The target is Y39B6A.34, a mitochondrial COA8 family protein from Rhabditida, and the sequence used here may be just one domain of it. Its site joins a long loop near the N-terminus to a helical surface rich in aromatic side chains.

Target sequence: MSSISSSSSNVRMDRRFDWVGPPDNLSKIRKIMLRRVDNESELERQYRLAREELNQWNSDFWAEHNQLFDRQKSDFVERKQQELGRLEHVSANELSEFYRDFLNDRHVAMMAYNKEWYRRNLQLIWPALKVNVVRFFRMARR

Starting minibinder, 63 residues: MKWRRAKNLPDQEQLQAAAQILMLPGERQLKEAKKLLEYADKQDDDDWAAAKEILREIIAARQ

Modelled complex:
């Protein structure tokens, strides 16, 4: 009985369902794979792909942000340890200076991210309504 | 490690909320980040994990 739900077809993701992947190491965002309805129209396909692309775009941005953060933090700590001597820890106050400078430098990128996030999400509203209409009429034709 | 069937699809509103705080003046960033982190800490789900990381960075930068 339990083997039916875990059959060899489960080695491949069943496209009748939505799937999420593991969290990305850098972004912590999971990839998504949206279900594909039977006889998927081009409208439904484009909407599905746009949603998957939006999720990937989000993951790509935060992965780059976190990677840059990790790299610059490591460089800052190494530089400070050389200035202070190997026996001293970098203090919380010194790390706060790094965080402030890093986030200040990221301001333009964050502004662009917020604008693009809203643009993409607003652009999905109309297609989502059209997809709902298409799916409603498909179900009603039974 | 593996792909799994989704119960809920992520929409990442939590991360976007954190990014919006970064657009505020620095003094307000600290206040709003603490407020949102307090709210996030009360939530019993992992949807906030990535956002909490950013919120902690903001607090460290502005305190």
């Amino acid at each position: 009985m339990s083997s039916i739900s875990s059959s060899s077809s489960n080695v491949r993701m069943d496209r009748r369902f939505d799937w999420v992947g593991p969290p990305d190491n850098l972004s912590k965002i999971r990839k998504i794979m949206l279900r594909r309805v039977d006889n998927e129209s081009e409208l439904e396909r484009q909407y599905r792909l746009a949603r998957e692309e939006l999720n990937q775009w989000n993951s790509d941005f935060w992965a780059e942000h976190n990677q840059l953060f990790d790299r610059q933090k490591s460089d800052f700590v190494e530089r400070k340890q050389q200035e202070l001597g190997r026996l001293e820890h970098v203090s919380a106050n010194e790390l706060s200076e790094f965080y402030r400078d890093f986030l200040n430098d990221r301001h333009v990128a964050m502004m662009a991210y917020n604008k693009e996030w809203y643009r993409r999400n607003l652009q999905l509203i109309w297609p989502a309504l059209k997809v709902n209409v298409v799916r409603f009429f498909r179900m009603a034709r039974r | 490690m593996k792909w799994r069937r989704a119960k809920n699809l992520p929409d990442q509103e939590q991360l976007q909320a954190a990014a919006q705080i970064l657009m505020l003046p620095g003094e307000r960033q600290l206040k709003e980040a603490k407020k949102l982190l307090e709210y996030a800490d009360k939530q019993d789900d992992d949807d906030w994990a990535a956002a909490k990381e950013i919120l902690r960075e903001i607090i460290a930068a502005r305190q």

Every structure below, like every gain, loss or tie in affinity, is a computational estimate rather than a measurement.

At the start, the binder's opening loop follows the target's loop, with binder Trp3 nestled among target residues including Met13, Trp19 and Ile32. The binder's first helix lies against target Trp62, Asn114 and Trp117, and its third helix runs toward target Phe69 and Tyr99. Each trial alters the parent sequence, meaning the best design up to that point.

After A50G, the binder is predicted to gain affinity over the starting design. Ala50, in its third helix, rests against target Lys28, whereas glycine, lacking the methyl group, only grazes it. Elsewhere, binder Arg62 no longer sits near the like charge of target Arg100. A small adjustment of the helix may relieve that repulsion, though this is an inference. Gly50 enters the parent sequence.

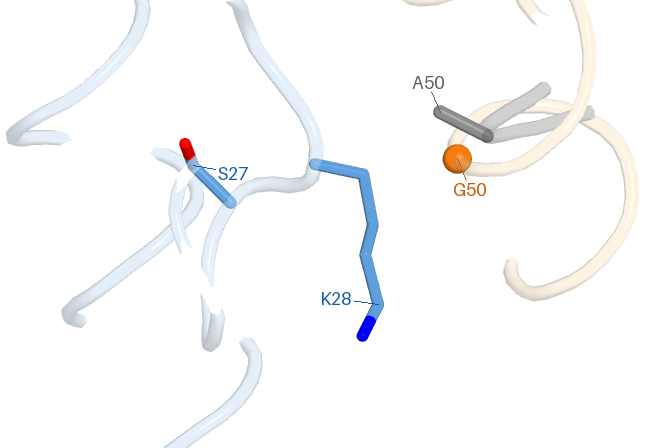
A50G beside target Ser27 and Lys28, with the old side chain gray, the new one orange and target residues blue, as in all the close-ups. Each close-up shows one of several predicted models, with close polar atoms joined by dashes; only those that persist from model to model count as bonds in the text.

M1E brings a steep decline in predicted affinity from the parent sequence. The binder's first residue lies against target Pro22 as either methionine or glutamate. A carboxylate is plausibly a poorer partner for the nonpolar proline ring, but the contacts do not explain so large a loss. Met1 stays.

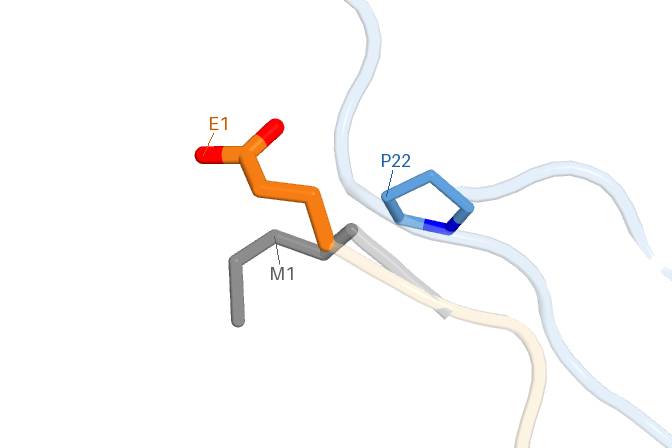
M1E beside target Pro22.

Q12H leaves the binder's modelled affinity about where it was. In the first helix, Gln12 touches target Ile29 and Asn58; histidine instead lies against target Leu54, Asn55 and Asn58 and hydrogen-bonds to Asn58. Binder Pro10 also picks up target Val20. The two arrangements appear to be of similar worth, and the substitution is not kept.

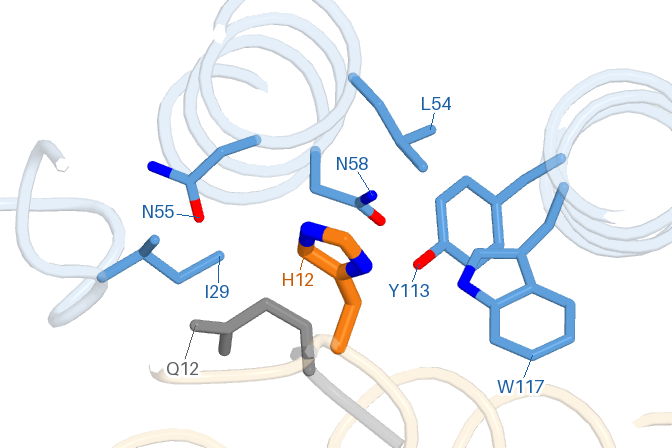
Q12H among target Ile29, Leu54, Asn55 and Asn58.

Given E57Q, binding is expected to be essentially unaltered. Glu57, in the binder's third helix, leans on target Phe69. Glutamine, of similar length, keeps that contact and adds a hydrogen bond to target His65. The negative charge therefore seems dispensable, while the extra bond brings no evident net benefit. The parent sequence retains Glu57.

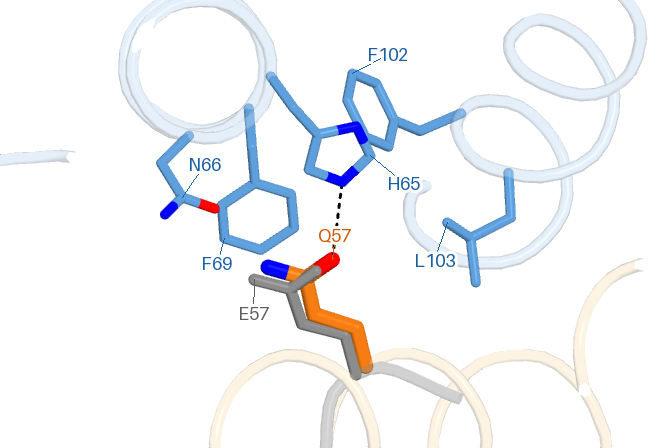
E57Q with target His65, Asn66 and Phe69.

Set against the parent sequence, the variant with D11S and E53Q comes out ahead in predicted affinity. Binder Asp11, just before the first helix, only brushes target Trp117, and serine has no lasting target contact. In the third helix, residue 53 stays at the fringe of target Lys28 and Asn66. Binder Pro10 gains target Val20, while binder Gln12 loses target Ile29. Both substitutions remove a peripheral negative charge, but the contacts offer no clear cause and neither can be credited alone. Both are carried forward.

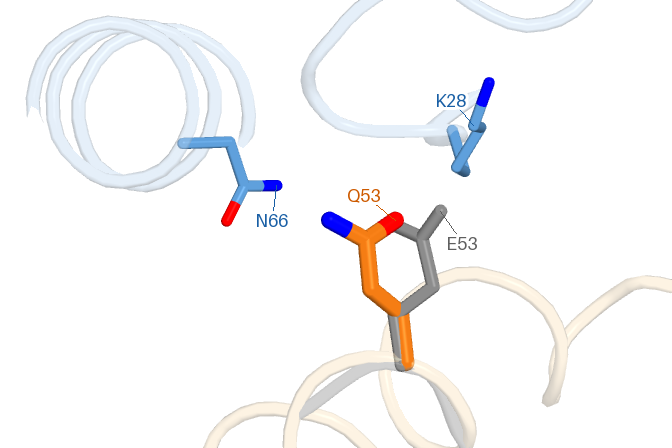
E53Q near target Lys28 and Asn66.

After R4Q, D46Q and E57D, the binder is predicted to lose a great deal of affinity. In its opening loop, Gln4 keeps the backbone hydrogen bond to target Val20 but lacks arginine's packing against that residue. In the third helix, Gln46 gives up aspartate's salt bridge to target Arg30 and merely skims target Pro23, while the shorter Asp57 still reaches target Phe69. Binder Ala19 also loses its backbone hydrogen bond to target Asn114. Any of these changes could contribute, and the set is dropped.

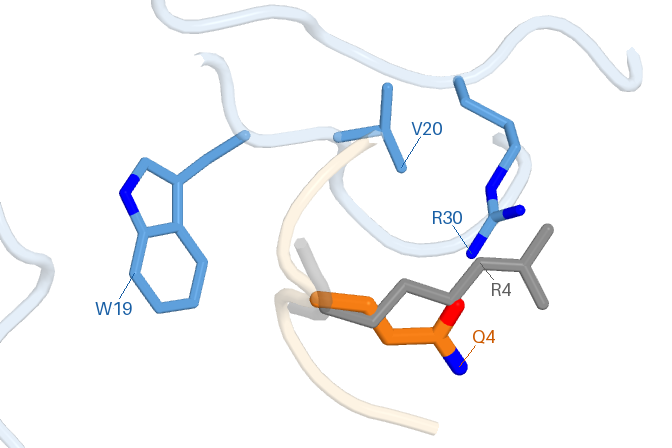
R4Q with target Trp19, Val20 and Arg30.

R5L, E13L and L15V together produce no real departure from the computed affinity of the parent sequence. In the binder's loop, Leu5 covers target Phe17 and Trp19 as arginine does, and in the first helix Leu13 takes over glutamate's contact with target Trp117. The smaller binder Val15 keeps target Trp62 but loses Ile29. These aromatic contacts may need only a hydrocarbon surface, although opposing effects could be cancelling. None is adopted.

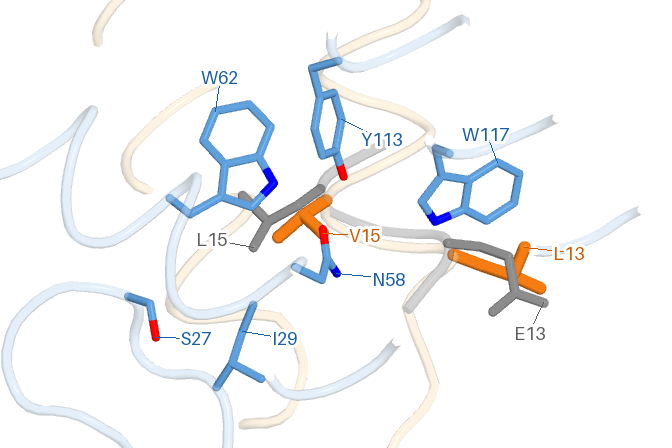
L15V and E13L with target Ile29, Trp62 and Trp117.

R4E is predicted to make the binder hold the target far less well. Glutamate preserves both the backbone hydrogen bond and the packing with target Val20, and it replaces a like-charge pairing with a salt bridge to target Arg30. The contacts thus fail to explain the result. Binder Asp46 already pairs with that arginine, so crowding of negative charges is one possibility. Arg4 remains.

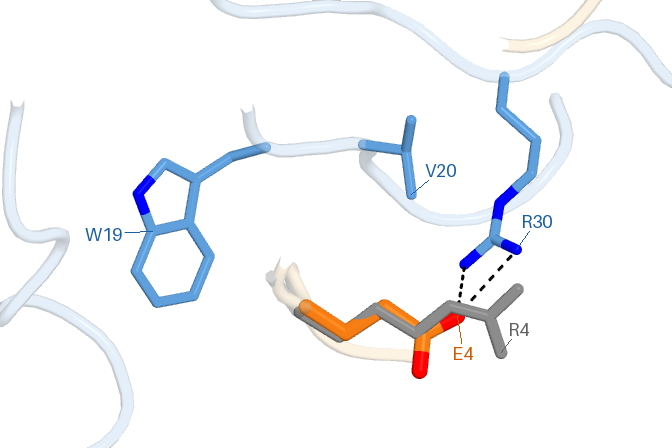
R4E with target Trp19, Val20 and Arg30.

Given Q53T and E57N, expected binding is diminished. Locally, little changes in the third helix: residue 53 still hovers near target Lys28 and Asn66, and residue 57 still meets target Phe69. In the first helix, binder Leu22 gains target Trp62, but contacts with target His107 and Tyr118 disappear, as does binder Ala19's bond to target Asn114. Threonine and asparagine both favor helices less than the residues they replace, which may account for the decline. Neither is retained.

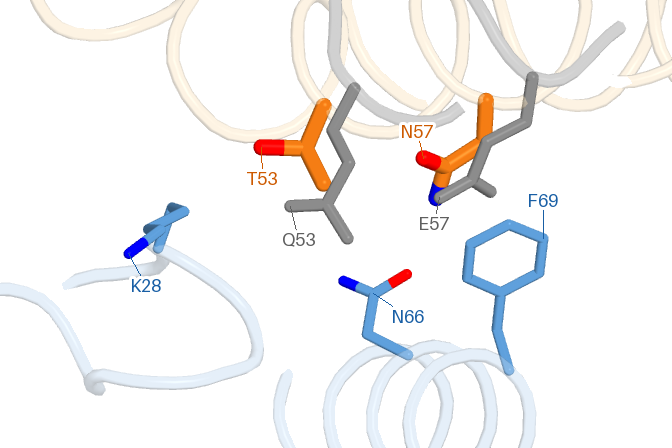
E57N and Q53T with target Lys28, Asn66 and Phe69.

The modelled affinity of the G50P, E57A and A60K variant falls far behind that of the parent sequence. Binder Pro50 makes fuller contact with target Lys28 than glycine does, but proline lacks the backbone NH that a helix uses. Binder Ala57 no longer reaches target Phe69, and binder Lys60 keeps target Tyr99 while losing the backbone hydrogen bond to target Ser96. A distorted, less well anchored third helix is a reasonable reading, and all three are set aside.

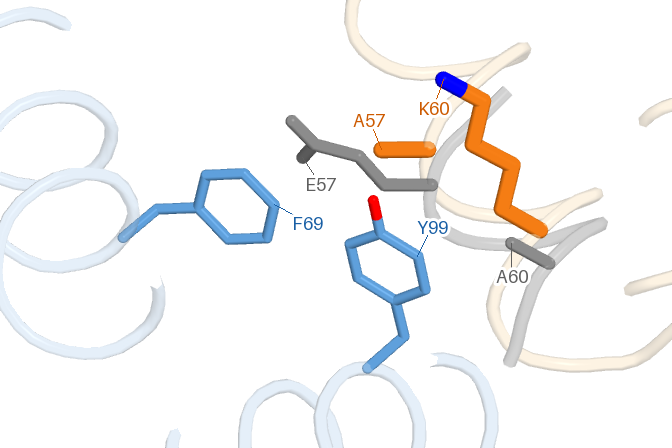
A60K and E57A with target Phe69 and Tyr99.

After I58V and R62K, the binder shows a large predicted loss in affinity. Residue 58, in the third helix, has only glancing contact with target Leu103 in either form. In the binder's tail, Arg62 hydrogen-bonds to target Asn104, whereas lysine just brushes target Ser96. Lysine may lack the reach and bonding geometry of arginine, and valine may support the helix less well, but the trial does not separate these effects. The parent sequence stands.

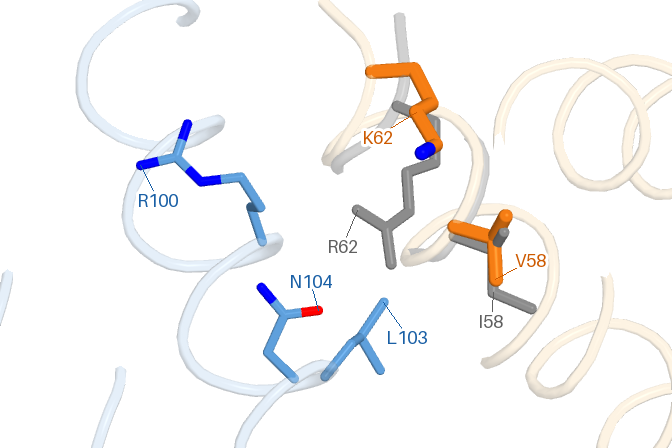
R62K and I58V with target Arg100, Leu103 and Asn104.

For L15R, Q20M and Q53S, the estimate is a decline in affinity from the parent sequence. Binder Arg15 keeps leucine's contacts with target Ile29 and Trp62, but brings a charge to that nonpolar patch. Binder Met20 settles against target Asn114 and Tyr118, which glutamine scarcely reaches, and binder Ser53 loses touch with the target. Nearby contacts reshuffle, with binder Pro10 leaving target Ile32 and binder Ala19 leaving target Tyr113. Partly burying the arginine is one possible cost. These substitutions go no further.

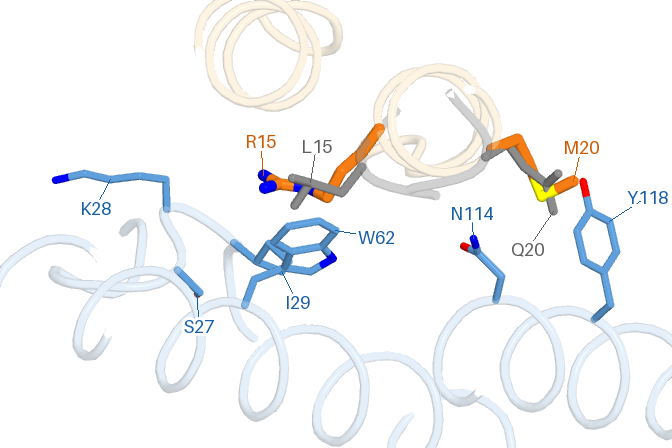
L15R and Q20M with target Ile29, Trp62, Asn114 and Tyr118.

D46E, E57R and A61F are predicted to make the binder hold the target better. All lie in the third helix. Glu46 preserves the salt bridge to target Arg30. Binder Arg57 keeps target Phe69, extends to Tyr99 and hydrogen-bonds to Asn66. Where binder Ala61 touches target Tyr99 and Arg100, phenylalanine fits among target Phe69, Lys73, Leu95 and Tyr99, with a backbone hydrogen bond to target Ser96. In the first helix, Gln20 gains a hydrogen bond to target Asn114 as Ala19 loses its own. Fuller coverage of the aromatic patch probably helps, though the credit belongs to the set. All three join the parent sequence.

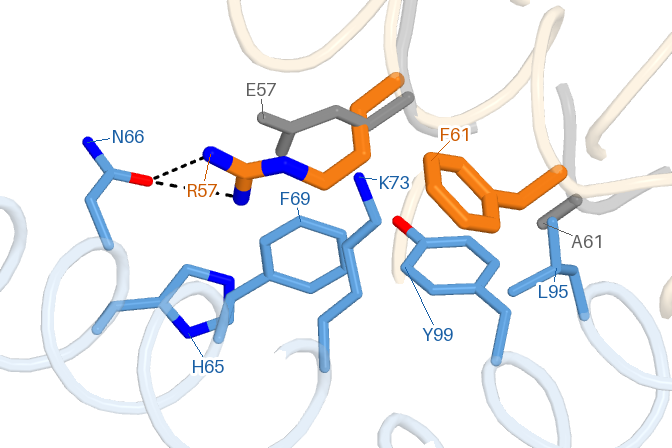
A61F and E57R with target Asn66, Phe69, Lys73, Leu95 and Tyr99, the old binder laid onto the new pose.

Given R57Y, binding is expected to be greatly diminished. Tyrosine still meets target Phe69, but forfeits arginine's hydrogen bond to target Asn66 and its contact with Tyr99. The binder's first helix also trades contacts, losing bonds from Gln12 to target Asn121 and from Gln20 to target Asn114. This lone substitution suggests that a long, flexible side chain with a polar tip suits the position better than a rigid ring. Arg57 is kept.

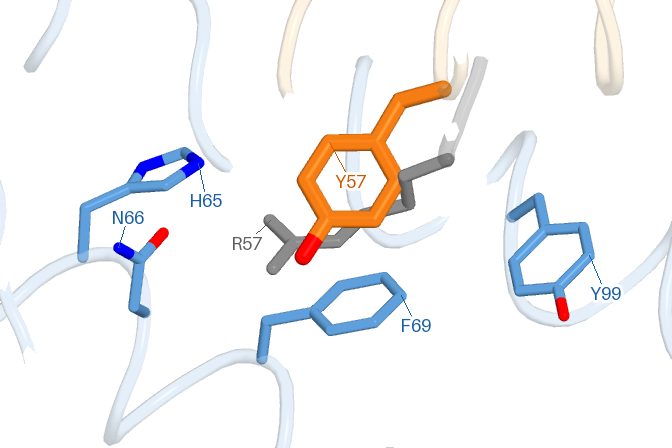
R57Y with target His65, Asn66, Phe69 and Tyr99.

The variant with M1W and M23Y comes out far behind the parent sequence in predicted affinity. Beforehand, binder Met1 only grazes target Pro22, while Met23 in the first helix fits against target Met110, Met111 and Asn114. The variant cannot be placed reliably on the target, so its contacts are unknown. A bulky ring may not fit where pliable methionine does, at either position. Both methionines stay.

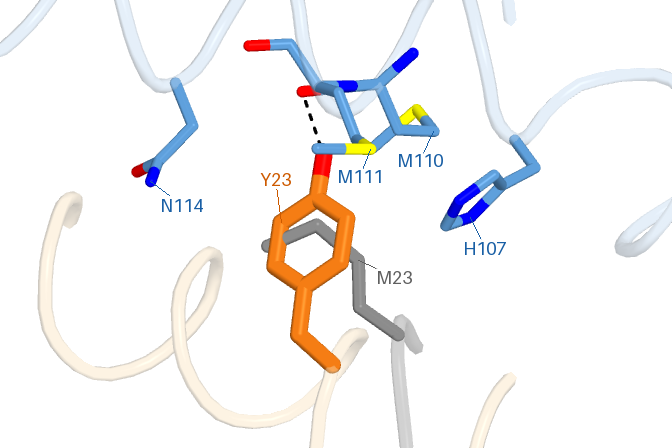
M23Y with target His107, Met110, Met111 and Asn114.

After R4W, E46Y and R57M, computed affinity drops sharply. Binder Trp4 maintains the contacts with target Val20 and lies against Arg30. Binder Tyr46 touches target Pro23, Lys28 and Arg30 but cannot form the salt bridge. Binder Met57 covers target Phe69, Tyr99 and Leu103 without the hydrogen bond to Asn66, and the whole binder shifts on the target. Added nonpolar contact seems a poor exchange for these polar interactions, and the parent sequence is unchanged.

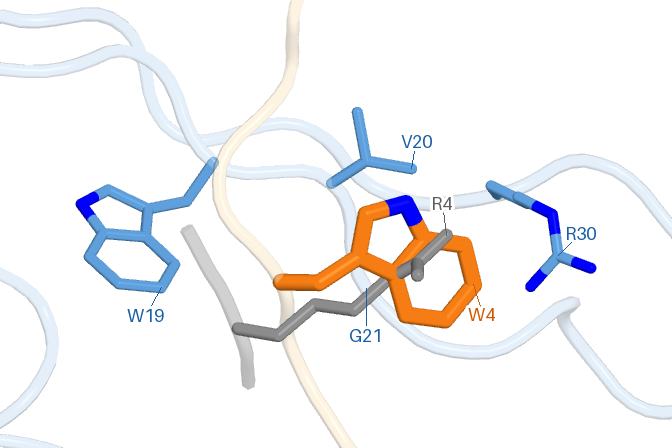
R4W with target Trp19, Val20, Gly21 and Arg30.

W3E, R4W and F61D bring a large decline in predicted affinity. No dependable bound arrangement emerges, so only the old contacts can guide interpretation. Binder Trp3 nestles into the target's loop, binder Arg4 pairs with the backbone of target Val20, and binder Phe61 occupies the patch around target Leu95. Putting carboxylates in place of both rings plausibly removes a hydrophobic anchor at each end of the binder, though no single effect is isolated. Nothing is carried forward.

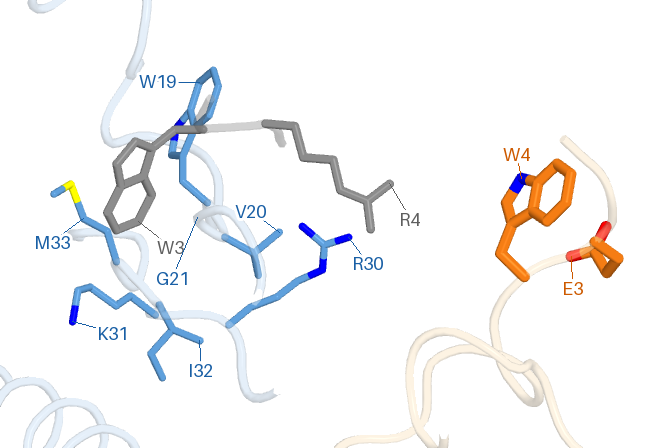
R4W and W3E with target Trp19, Val20, Arg30 and Ile32, the variant laid onto the earlier design's pose.

R4L, Q12W and M23Q are modelled as making the binder attach far more weakly. Binder Leu4 keeps the backbone bond to target Val20 but not the packing. Binder Gln12, which now hydrogen-bonds to target Trp117 and Asn121, gives way to a tryptophan lying against target Leu54 and Asn55. Binder Gln23 loses methionine's hold on target Met110 and Met111, and binder Gln16 and Gln20 both lose their bonds to target Asn114. The first helix appears to be loosened along its length, and the variant is discarded.

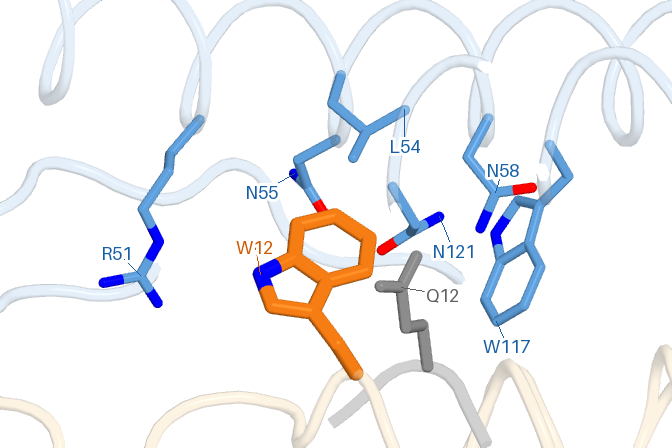
Q12W with target Leu54, Asn55, Trp117 and Asn121.

The best design overall carries D11S, D46E, A50G, E53Q, E57R and A61F. It is predicted to bind far better than the starting design, and its interface is modelled with confidence.

Final sequence: MKWRRAKNLPSQEQLQAAAQILMLPGERQLKEAKKLLEYADKQDDEDWAGAKQILRRIIAFRQ

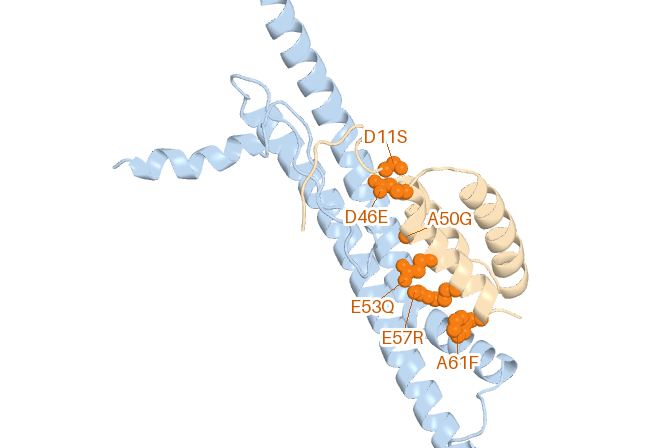
The whole final complex, with the target pale blue, the binder pale orange and the side chains that differ from the start as orange spheres.

Against this target, the predictions favor a binder that engages both the loop and the helical surface. At the loop, that means a large aromatic at binder position 3, backbone hydrogen bonds from positions 4 and 6 to target Val20 and Asp18, and an acid at position 46 for target Arg30. They also favor keeping binder Met1 and Arg4, for reasons the contacts leave unclear. Along the first helix, the preferred pattern is nonpolar Leu15, Ala19 and Leu22 around target Trp62, a flexible Met23 against target Met110 and Met111, and glutamines at 12, 16 and 20 bonding to the target's Asn114, Trp117 and Asn121.

Toward the binder's C-terminus, the predictions favor glycine at 50, arginine at 57 spanning target Asn66, Phe69 and Tyr99, and phenylalanine at 61. The support for Phe61, as for neutral polar residues at 11 and 53, comes only from combined substitutions. The clearest things to avoid are glutamate at binder position 1 or 4 and tyrosine at 57. With less certainty, the predictions also disfavor charges at the hydrophobic anchors, poor helix formers in the third helix, and replacing the binder's salt bridge or hydrogen bonds with nonpolar bulk.